# Side-chain swaps in a minibinder against Spore-associated protein A

Target, Spore-associated protein A: MPQFKRLGSVAAVVGMTAAGMIATTGTAQAASYNGGCGSGYSVIGSKDVGDGTAYITYNSSNGYNCVVTVSDTPGTAMYLDARLRIHRTDAVWKANEYDAGTFKYYAGPVYIKAVDTCVDYGGSAGNASYIQINYGVHCG

Starting minibinder, 91 residues: DKFEKAKELLKEIIKAFIKGEDTDEKRNEFKEAPGDLSMEDVSKLSLRYFKFQDKVDGDSDEIRKKIIDKASGKSDEEAEEIANEIIKLID

The two are predicted to dock like this:
């Protein structure tokens, strides 16, 4: 059975490189966050995911959460993985709940509307066999 | 303008996917923000696509089935039409 493949997921809405010159700032937790979720999003948490950091951001104007995973070594290609979903207990991530590949700067953005709802987020940097997730967080 | 360039690159990625072609090179180009593209423009398109998924029938899997399963034909013309439809919905 073919997997459901979202045109948006394949359409590489899965982020753009924010190579170097973007001086995006957010909350006090935004050091090293690269602005990959766009304007209106402020960092609400982060998780060390190996050779990089997954940042979760929130936009109070539209109720969306967004995750990017930013490399510790920008410009050097490595496995990067950014994940975000509404909290649940199964191990399966849908195609629109992550962005993963060999990237030079970051993975993501991955967006989900989650008002007053717990999410799971995280990813990996440098190791495709080790995905690190904060489960059931940012509930409201 | 830079926003139109981002829309065109996104359209090319969608077409390649519909045709069953490899999208990695185009996805990497999109992520590396080639000179005239801004991260802000790319992020606007990404958010609009997620909003579309969230609104239509409340279940993005239903929309994928309708579009992707029906687009199993892989002519460049069919892929172009479907890609244009997706782009209009995310504007």

The target site comprised the stretch from Lys94 to Tyr111, together with loop residues Gly35, Gly36, Gly38 and Ser39. Its strands carried the acidic Asp99 and the hydrophobic or aromatic Tyr98, Phe103, Val110 and Tyr111. Ala95 and Asn96 lay in a helix, and a loop ran from Lys104 through Tyr105 and Tyr106 to Pro109.

All structures and binding effects described here were computed, and none was measured in a laboratory. Each mutant was made from, and compared with, the best design so far, termed the baseline. Swaps always refer to the binder. The first baseline was the starting design, which could not be placed on the target with confidence.

## 1. Mutant K31M

Binder Lys31, in helix 2, had no assignable contacts when it was swapped for methionine. With K31M in place, the target was predicted to be engaged less well than by the baseline. The swap removed a positive charge while keeping a long side chain, but no reliable complex emerged to show why that mattered.

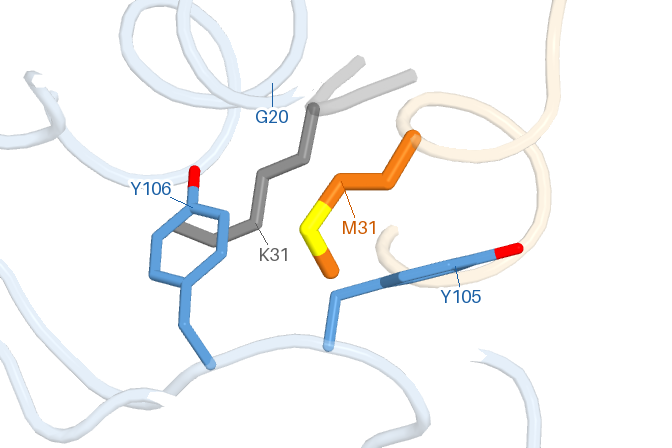
Close-up of K31M, with the old side chain in gray, the new one in orange, and target Gly20, Tyr105 and Tyr106 in blue. Throughout, dashed lines are the polar contacts of just the one model drawn; a bond that most other predictions lack is treated as absent in the text.

## 2. Mutant S43Y

The small Ser43 of binder helix 3, its partners unknown, became a bulky tyrosine. S43Y likely disfavored complex formation and was dropped. Placement remained uncertain, so crowding by the ring was only a possibility.

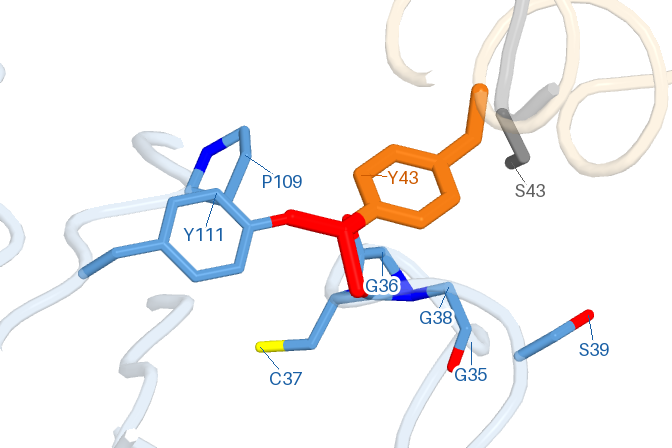
S43Y with target Gly35 to Ser39, Pro109 and Tyr111.

## 3. Mutant I13L

In binder helix 1, Ile13, also without defined contacts, was replaced by its isomer leucine. The predicted result of I13L was poorer binding. There was no dependable interface from which to explain the effect of this change in branching.

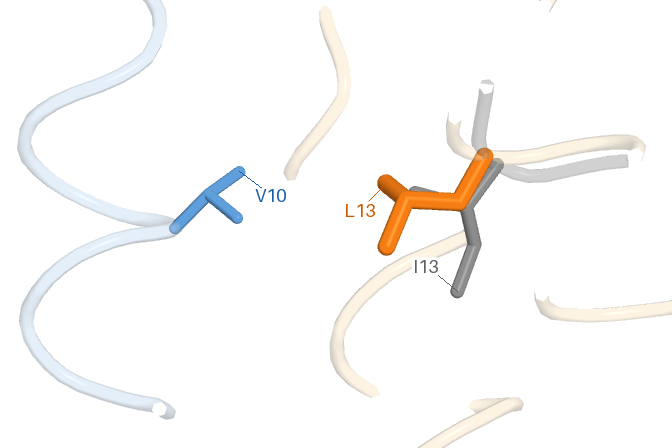
I13L with target Val10.

## 4. Mutant F30L, L47N, F50R

Binder Phe30 in helix 2 became leucine, while Leu47 and Phe50 in helix 3 became asparagine and arginine. None had established partners. Modelled against the target, the mutant was a regression from the baseline. Its position stayed unresolved; a loss of hydrophobic surface may have contributed, but the swaps could not be assessed separately.

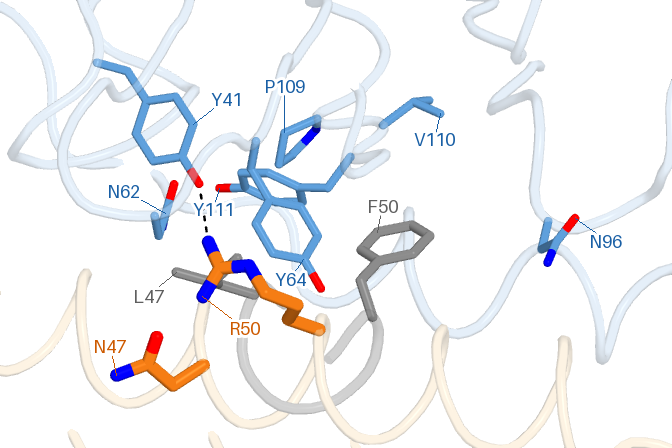
F50R and L47N with target residues including Tyr64, Val110 and Tyr111.

## 5. Mutant L47M

Binder Leu47, still lacking assigned contacts, was swapped alone for methionine. The expectation from modelling was that L47M left binding about unchanged, and it was not kept. No trustworthy pose appeared, although the similar size and hydrophobicity of the two side chains could account for the tolerance.

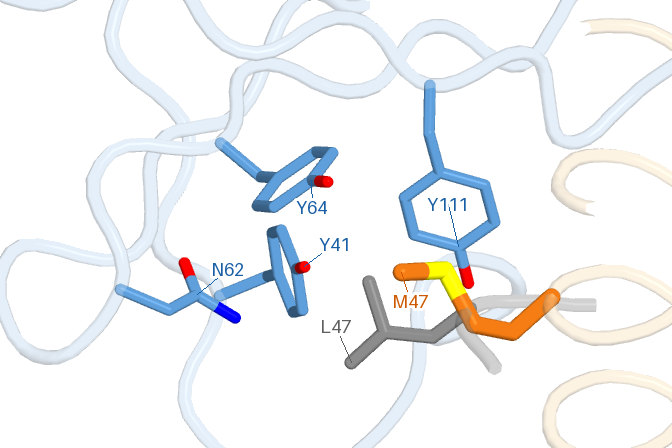
L47M with target Tyr41, Asn62, Tyr64 and Tyr111.

## 6. Mutant K31W

Tryptophan replaced binder Lys31, whose partners remained undefined. When the K31W variant was compared with the baseline, its predicted binding was judged worse. The complex was again unresolved, but the declines with both methionine and tryptophan suggested that the lysine's charge was useful.

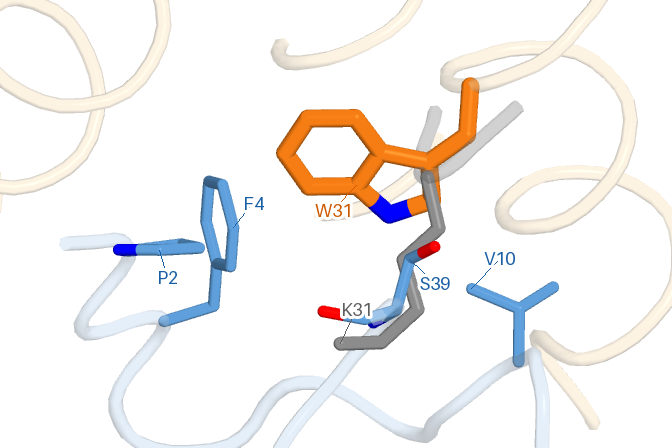
K31W with target Pro2, Phe4, Val10 and Ser39.

## 7. Mutant S38F, F50I, S60R

Binder loop residues Ser38 and Ser60 became phenylalanine and arginine, and Phe50 in helix 3 became isoleucine. No contacts were known for any of them. With these swaps in place, modelled engagement of the target fell below that of the baseline. No credible binding geometry was available to identify the cause.

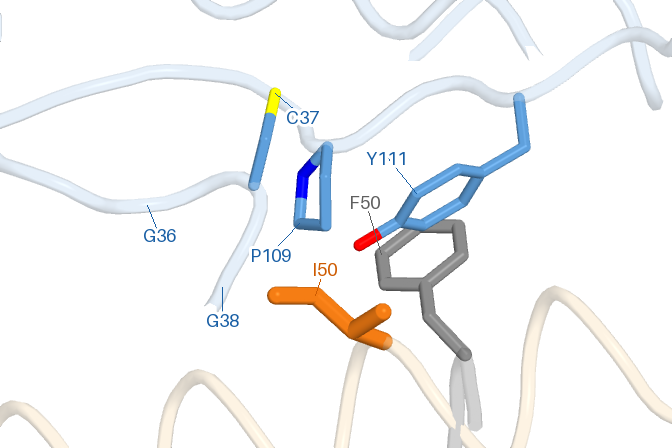
F50I with target Gly36, Cys37, Gly38, Pro109 and Tyr111.

## 8. Mutant D36K

Asp36 in binder helix 2, with no assignable partners, was swapped for lysine, reversing its charge. D36K likely favored complex formation, and the mutant became the baseline. The binder could now be placed on the target, yet Lys36 made no persistent contact with it. The benefit was presumably indirect, perhaps through overall charge or the stability of the end of the helix.

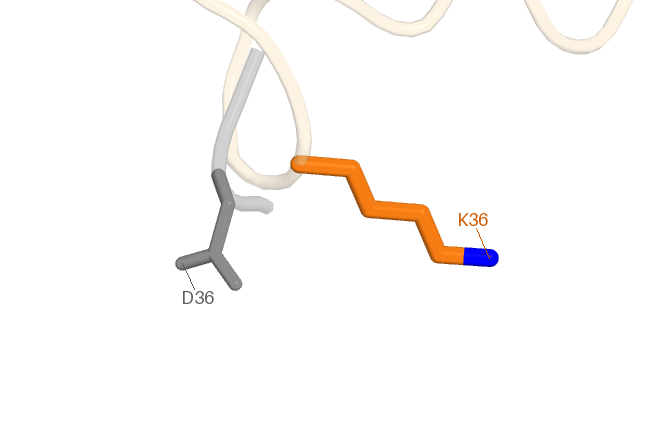
D36K, with no target residue near enough to be drawn.

## 9. Mutant G35M

Binder Gly35, in helix 2, had no consistent target contact and was replaced by methionine. For G35M, the computed result was poorer binding. The methionine found no lasting partner either, so direct contacts did not explain the decline.

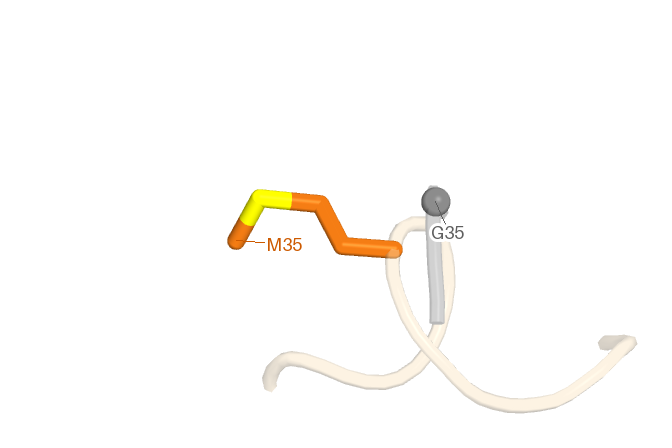
G35M, with no target residue within drawing distance.

## 10. Mutant R27L, E40Q, D57E

Arg27 in binder helix 2, swapped for leucine, had hydrogen-bonded to the backbone of target Ala100 and rested against target Phe103. In helix 3, Glu40, swapped for glutamine, had hydrogen-bonded to the backbone and side chain of target Ser39. Binder Asp57, lengthened to glutamate, had grazed target Asn96.

The combination was a large predicted regression from the baseline, and the binder lost its defined position. Leucine's side chain cannot donate the hydrogen bond that arginine supplied, which offered one explanation, although the other swaps may have shared responsibility.

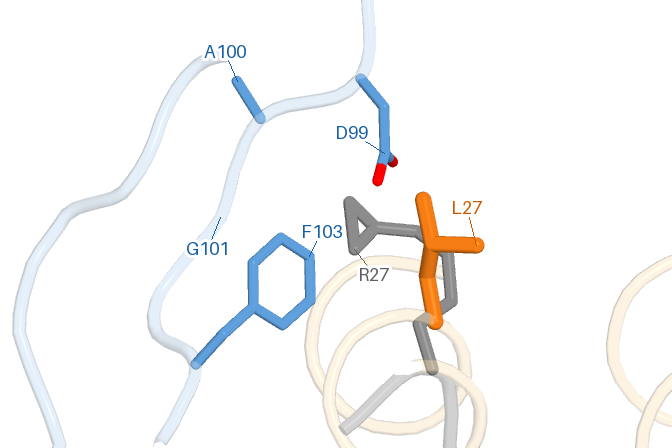
R27L with target Asp99, Ala100, Gly101 and Phe103.

## 11. Mutant R27Y, S46A, I87V

Binder Arg27, the partner of target Ala100 and Phe103, became tyrosine. Ser46 in helix 3, which lay against target Pro109, became alanine, and Ile87 in helix 5, without a regular target contact, became valine. Together, the swaps were expected to weaken binding greatly. No reliable complex remained. As in the preceding mutant, a positive charge near target Asp99 had been removed, a plausible common cause that neither mutant isolated.

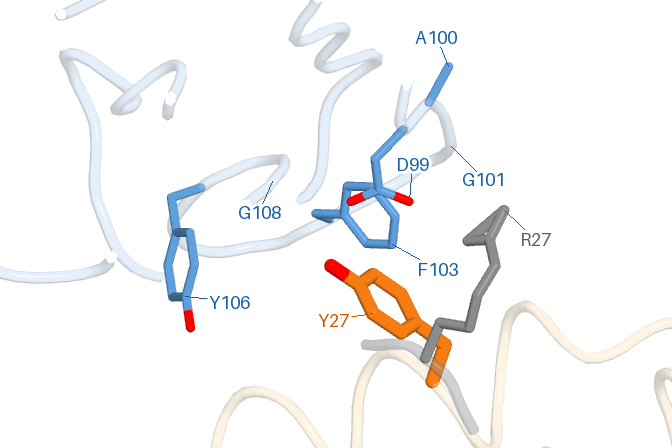
R27Y with target residues including Asp99, Ala100, Phe103 and Tyr106.

## 12. Mutant K31Y

Binder Lys31 was swapped for tyrosine. In the baseline, it formed a salt bridge with target Asp99, lay against target Phe103 and Tyr106, and hydrogen-bonded to the backbone of target Gly108. Set against that baseline, the K31Y variant was judged far worse in predicted binding, and it could no longer be placed reliably.

Lysine appeared to suit this spot because its aliphatic stem could line the aromatic rings while its charged tip reached the carboxylate and backbone. Tyrosine could not do both, and neither could the methionine or tryptophan tried earlier.

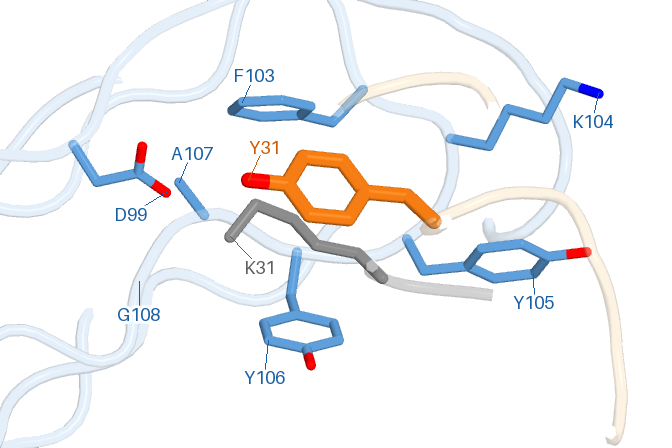
K31Y with target Asp99 and Phe103 to Gly108.

## 13. Mutant E32Y

Tyrosine replaced Glu32 in binder helix 2, which had formed a salt bridge with target Lys104 and leaned on target Tyr105. With E32Y in place, the target was predicted to be engaged about as well as by the baseline, which was retained.

The new ring contacted target Gly20, Ala23 and Tyr105. Elsewhere, binder Ile13 met target Val13 and binder Phe17 met target Arg6 and Ser9, while binder Ser46 left target Pro109. The added packing may have offset the losses, or the salt bridge may have contributed little.

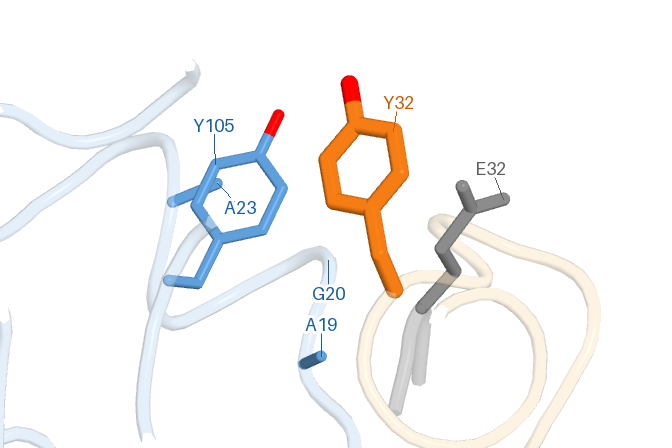
E32Y with target Ala19, Gly20, Ala23 and Tyr105.

## 14. Mutant R27K

Binder Arg27, which bonded to the backbone of target Ala100 and touched target Phe103, was swapped alone for lysine. R27K likely favored complex formation and joined D36K in the baseline.

Lys27 stayed against target Phe103 and formed a salt bridge with target Asp99. The binder shifted, bringing its Asp24 against target Gly101 and into a hydrogen bond with the backbone of target Thr102, while its Glu32 lost the salt bridge to target Lys104. A shorter side chain that kept the positive charge may have let helix 2 sit more favorably along this strand.

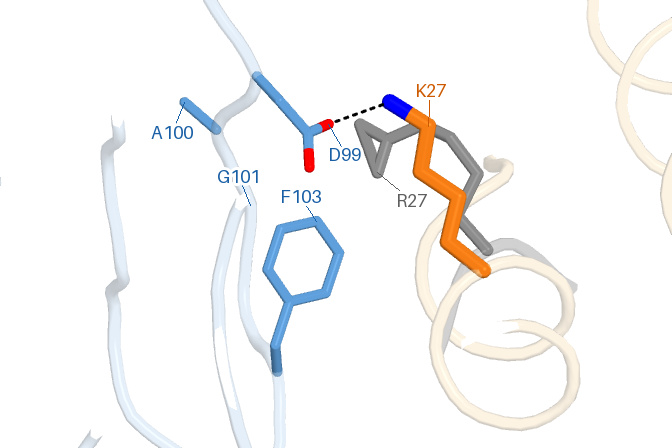
R27K with target Asp99, Ala100, Gly101 and Phe103.

## 15. Mutant G35M

Binder Gly35, still without a stable target partner, was swapped for methionine in the updated baseline. The prediction for G35M this time was much poorer binding. The binder moved on the target, but Met35 gained no persistent contact. Added bulk might have disturbed this particular arrangement, though the contacts did not establish a cause.

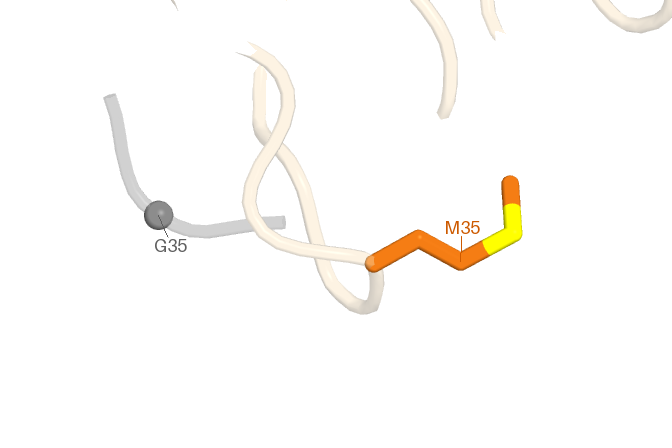
G35M, with no target residue close enough to appear.

## 16. Mutant P34L, K70P, I87L

Binder Pro34 in helix 2 became leucine, loop residue Lys70 became proline, and Ile87 in helix 5 became leucine. None had touched the target consistently. Modelled against the target, the mutant was an improvement on the baseline, and all three swaps were carried forward.

Leu34 only brushed target Tyr106, and Pro70 and Leu87 had no regular target partners. The binder nevertheless shifted: its Asn28 met target Lys104, its Lys31 hydrogen-bonded to the backbone of target Tyr106, and its Glu32 hydrogen-bonded to target Tyr105. Binder Ser43 lost a backbone hydrogen bond to target Tyr111, and binder Leu47 and Phe50 parted from target Tyr64. Removing a proline may have let helix 2 fit the target loop better, but no swap could be credited individually.

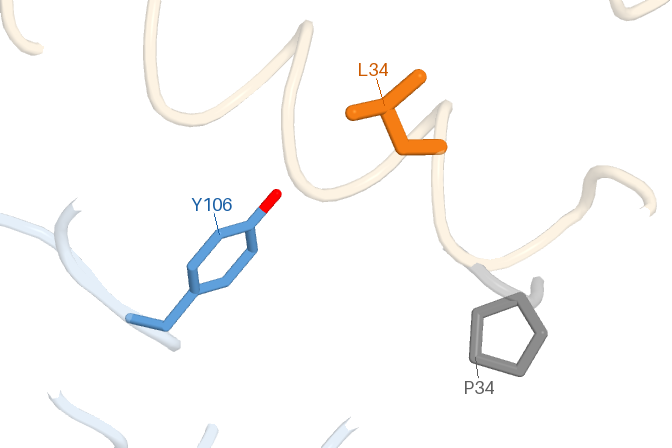
P34L with target Tyr106.

## 17. Mutant K26Q

Lys26 in binder helix 2, which lacked a sustained target contact, became neutral glutamine. K26Q was expected to weaken binding and was not adopted. Gln26 was likewise unengaged, leaving the contacts uninformative; an effect on long-range electrostatics or on the helix itself was possible.

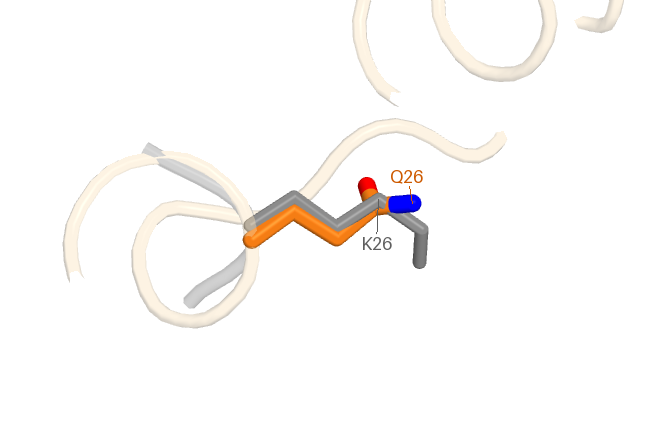
K26Q, with no target residue near enough to be shown.

## 18. Mutant E4K, G35M, L47M

Binder Glu4 in helix 1 became lysine, and binder Gly35 and Leu47 both became methionine. Only Leu47 had a regular partner, target Tyr111. In comparison with the baseline, the variant's predicted binding was judged roughly equivalent, and the baseline stood.

Met47 preserved the packing against target Tyr111, consistent with its earlier neutral result, and Lys4 made no lasting contact. Met35 now reached target Tyr105. The altered baseline may have accommodated this previously unfavorable methionine, or the accompanying swaps may have masked its cost.

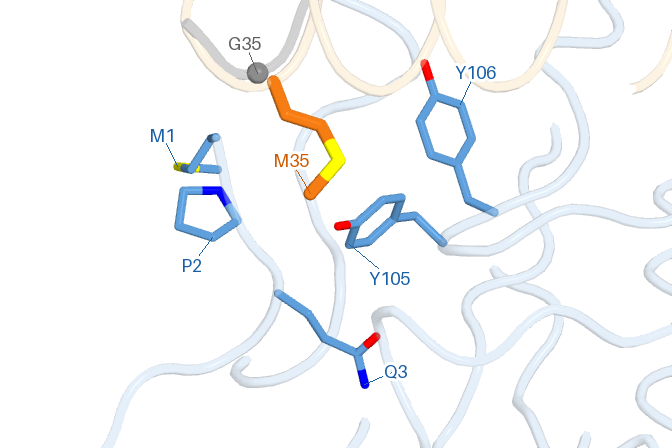
G35M with target Met1, Pro2, Gln3, Tyr105 and Tyr106.

## 19. Mutant F50I

Phe50 in binder helix 3, which rested on target Val110 and Tyr111, was swapped alone for isoleucine. With F50I in place, predicted engagement of the target was far worse than with the baseline, and no well-defined complex survived. Hydrophobicity alone was apparently insufficient: the shorter, branched side chain probably could not cover the strand as the flat ring had. Both earlier mutants that replaced Phe50 had also fared worse, though alongside other swaps.

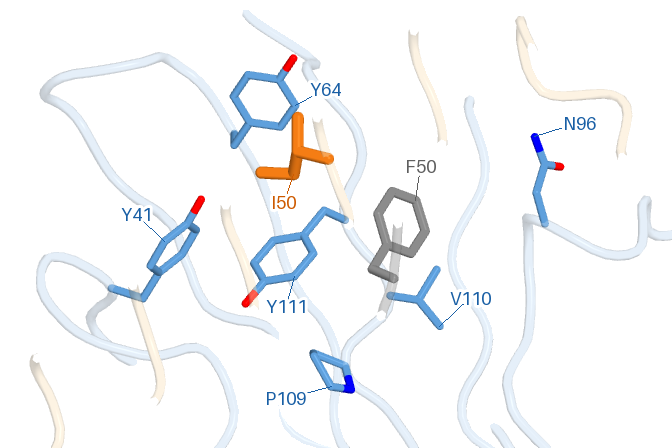
F50I with target residues including Asn96, Pro109, Val110 and Tyr111.

## The best design and what the target favors

The best design was mutant 16, which carried R27K, P34L, D36K, K70P and I87L. It was predicted to bind far better than the starting design, through a confidently modelled interface.

Final sequence: DKFEKAKELLKEIIKAFIKGEDTDEKKNEFKEALGKLSMEDVSKLSLRYFKFQDKVDGDSDEIRKKIIDPASGKSDEEAEEIANEILKLID

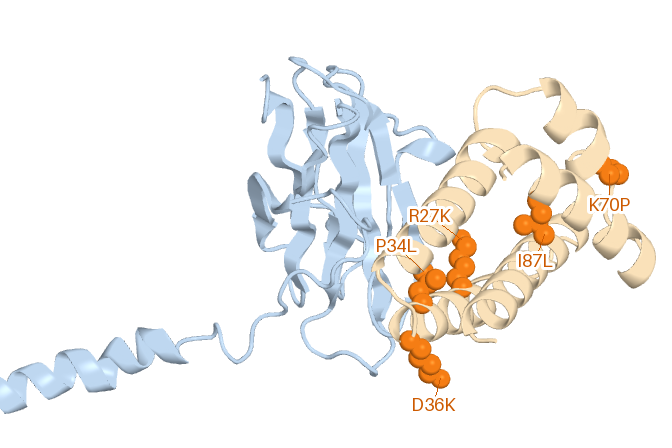
The whole final complex, with the target in pale blue, the binder in pale orange, and side chains differing from the start as orange spheres.

The predictions favored an interface carried by binder helices 2 and 3. On helix 2, they favored lysines at positions 27 and 31, which brought flexible stems and positive tips to an aromatic and acidic patch. Lys31 paired with target Asp99, lay on Tyr106 and bonded to the Tyr106 and Gly108 backbones. Lys27 rested on target Phe103, although its own salt bridge was absent from the final model. The short, polar Asp24 and Asn28 of the binder bonded to the target backbone at Thr102, with Asn28 also reaching that of Lys104. Binder Glu32 bonded to target Tyr105, although tyrosine had been tolerated in its place.

On helix 3, the predictions favored an aromatic ring at position 50, against target Val110 and Tyr111, and leucine or methionine at position 47, against Tyr111. Binder Met39 and Ser43 met the target loop around Ser39, and binder Ser46 touched target Pro109. Binder Tyr49 and Asp54 hydrogen-bonded to target Asp99 and Asn96, respectively, and binder Asp57 touched target Ala95. Most of these supporting positions were never varied alone.

The predictions argued against uncharged replacements for binder Lys31 and probably Lys27, loss of the Phe50 ring, and tyrosine at position 43. Methionine at binder position 35 was at best tolerated. Outside the direct contacts, they favored lysine over glutamine at position 26 and over aspartate at position 36, suggesting that positive charge on helix 2 was worth preserving even where it had no fixed partner on the target.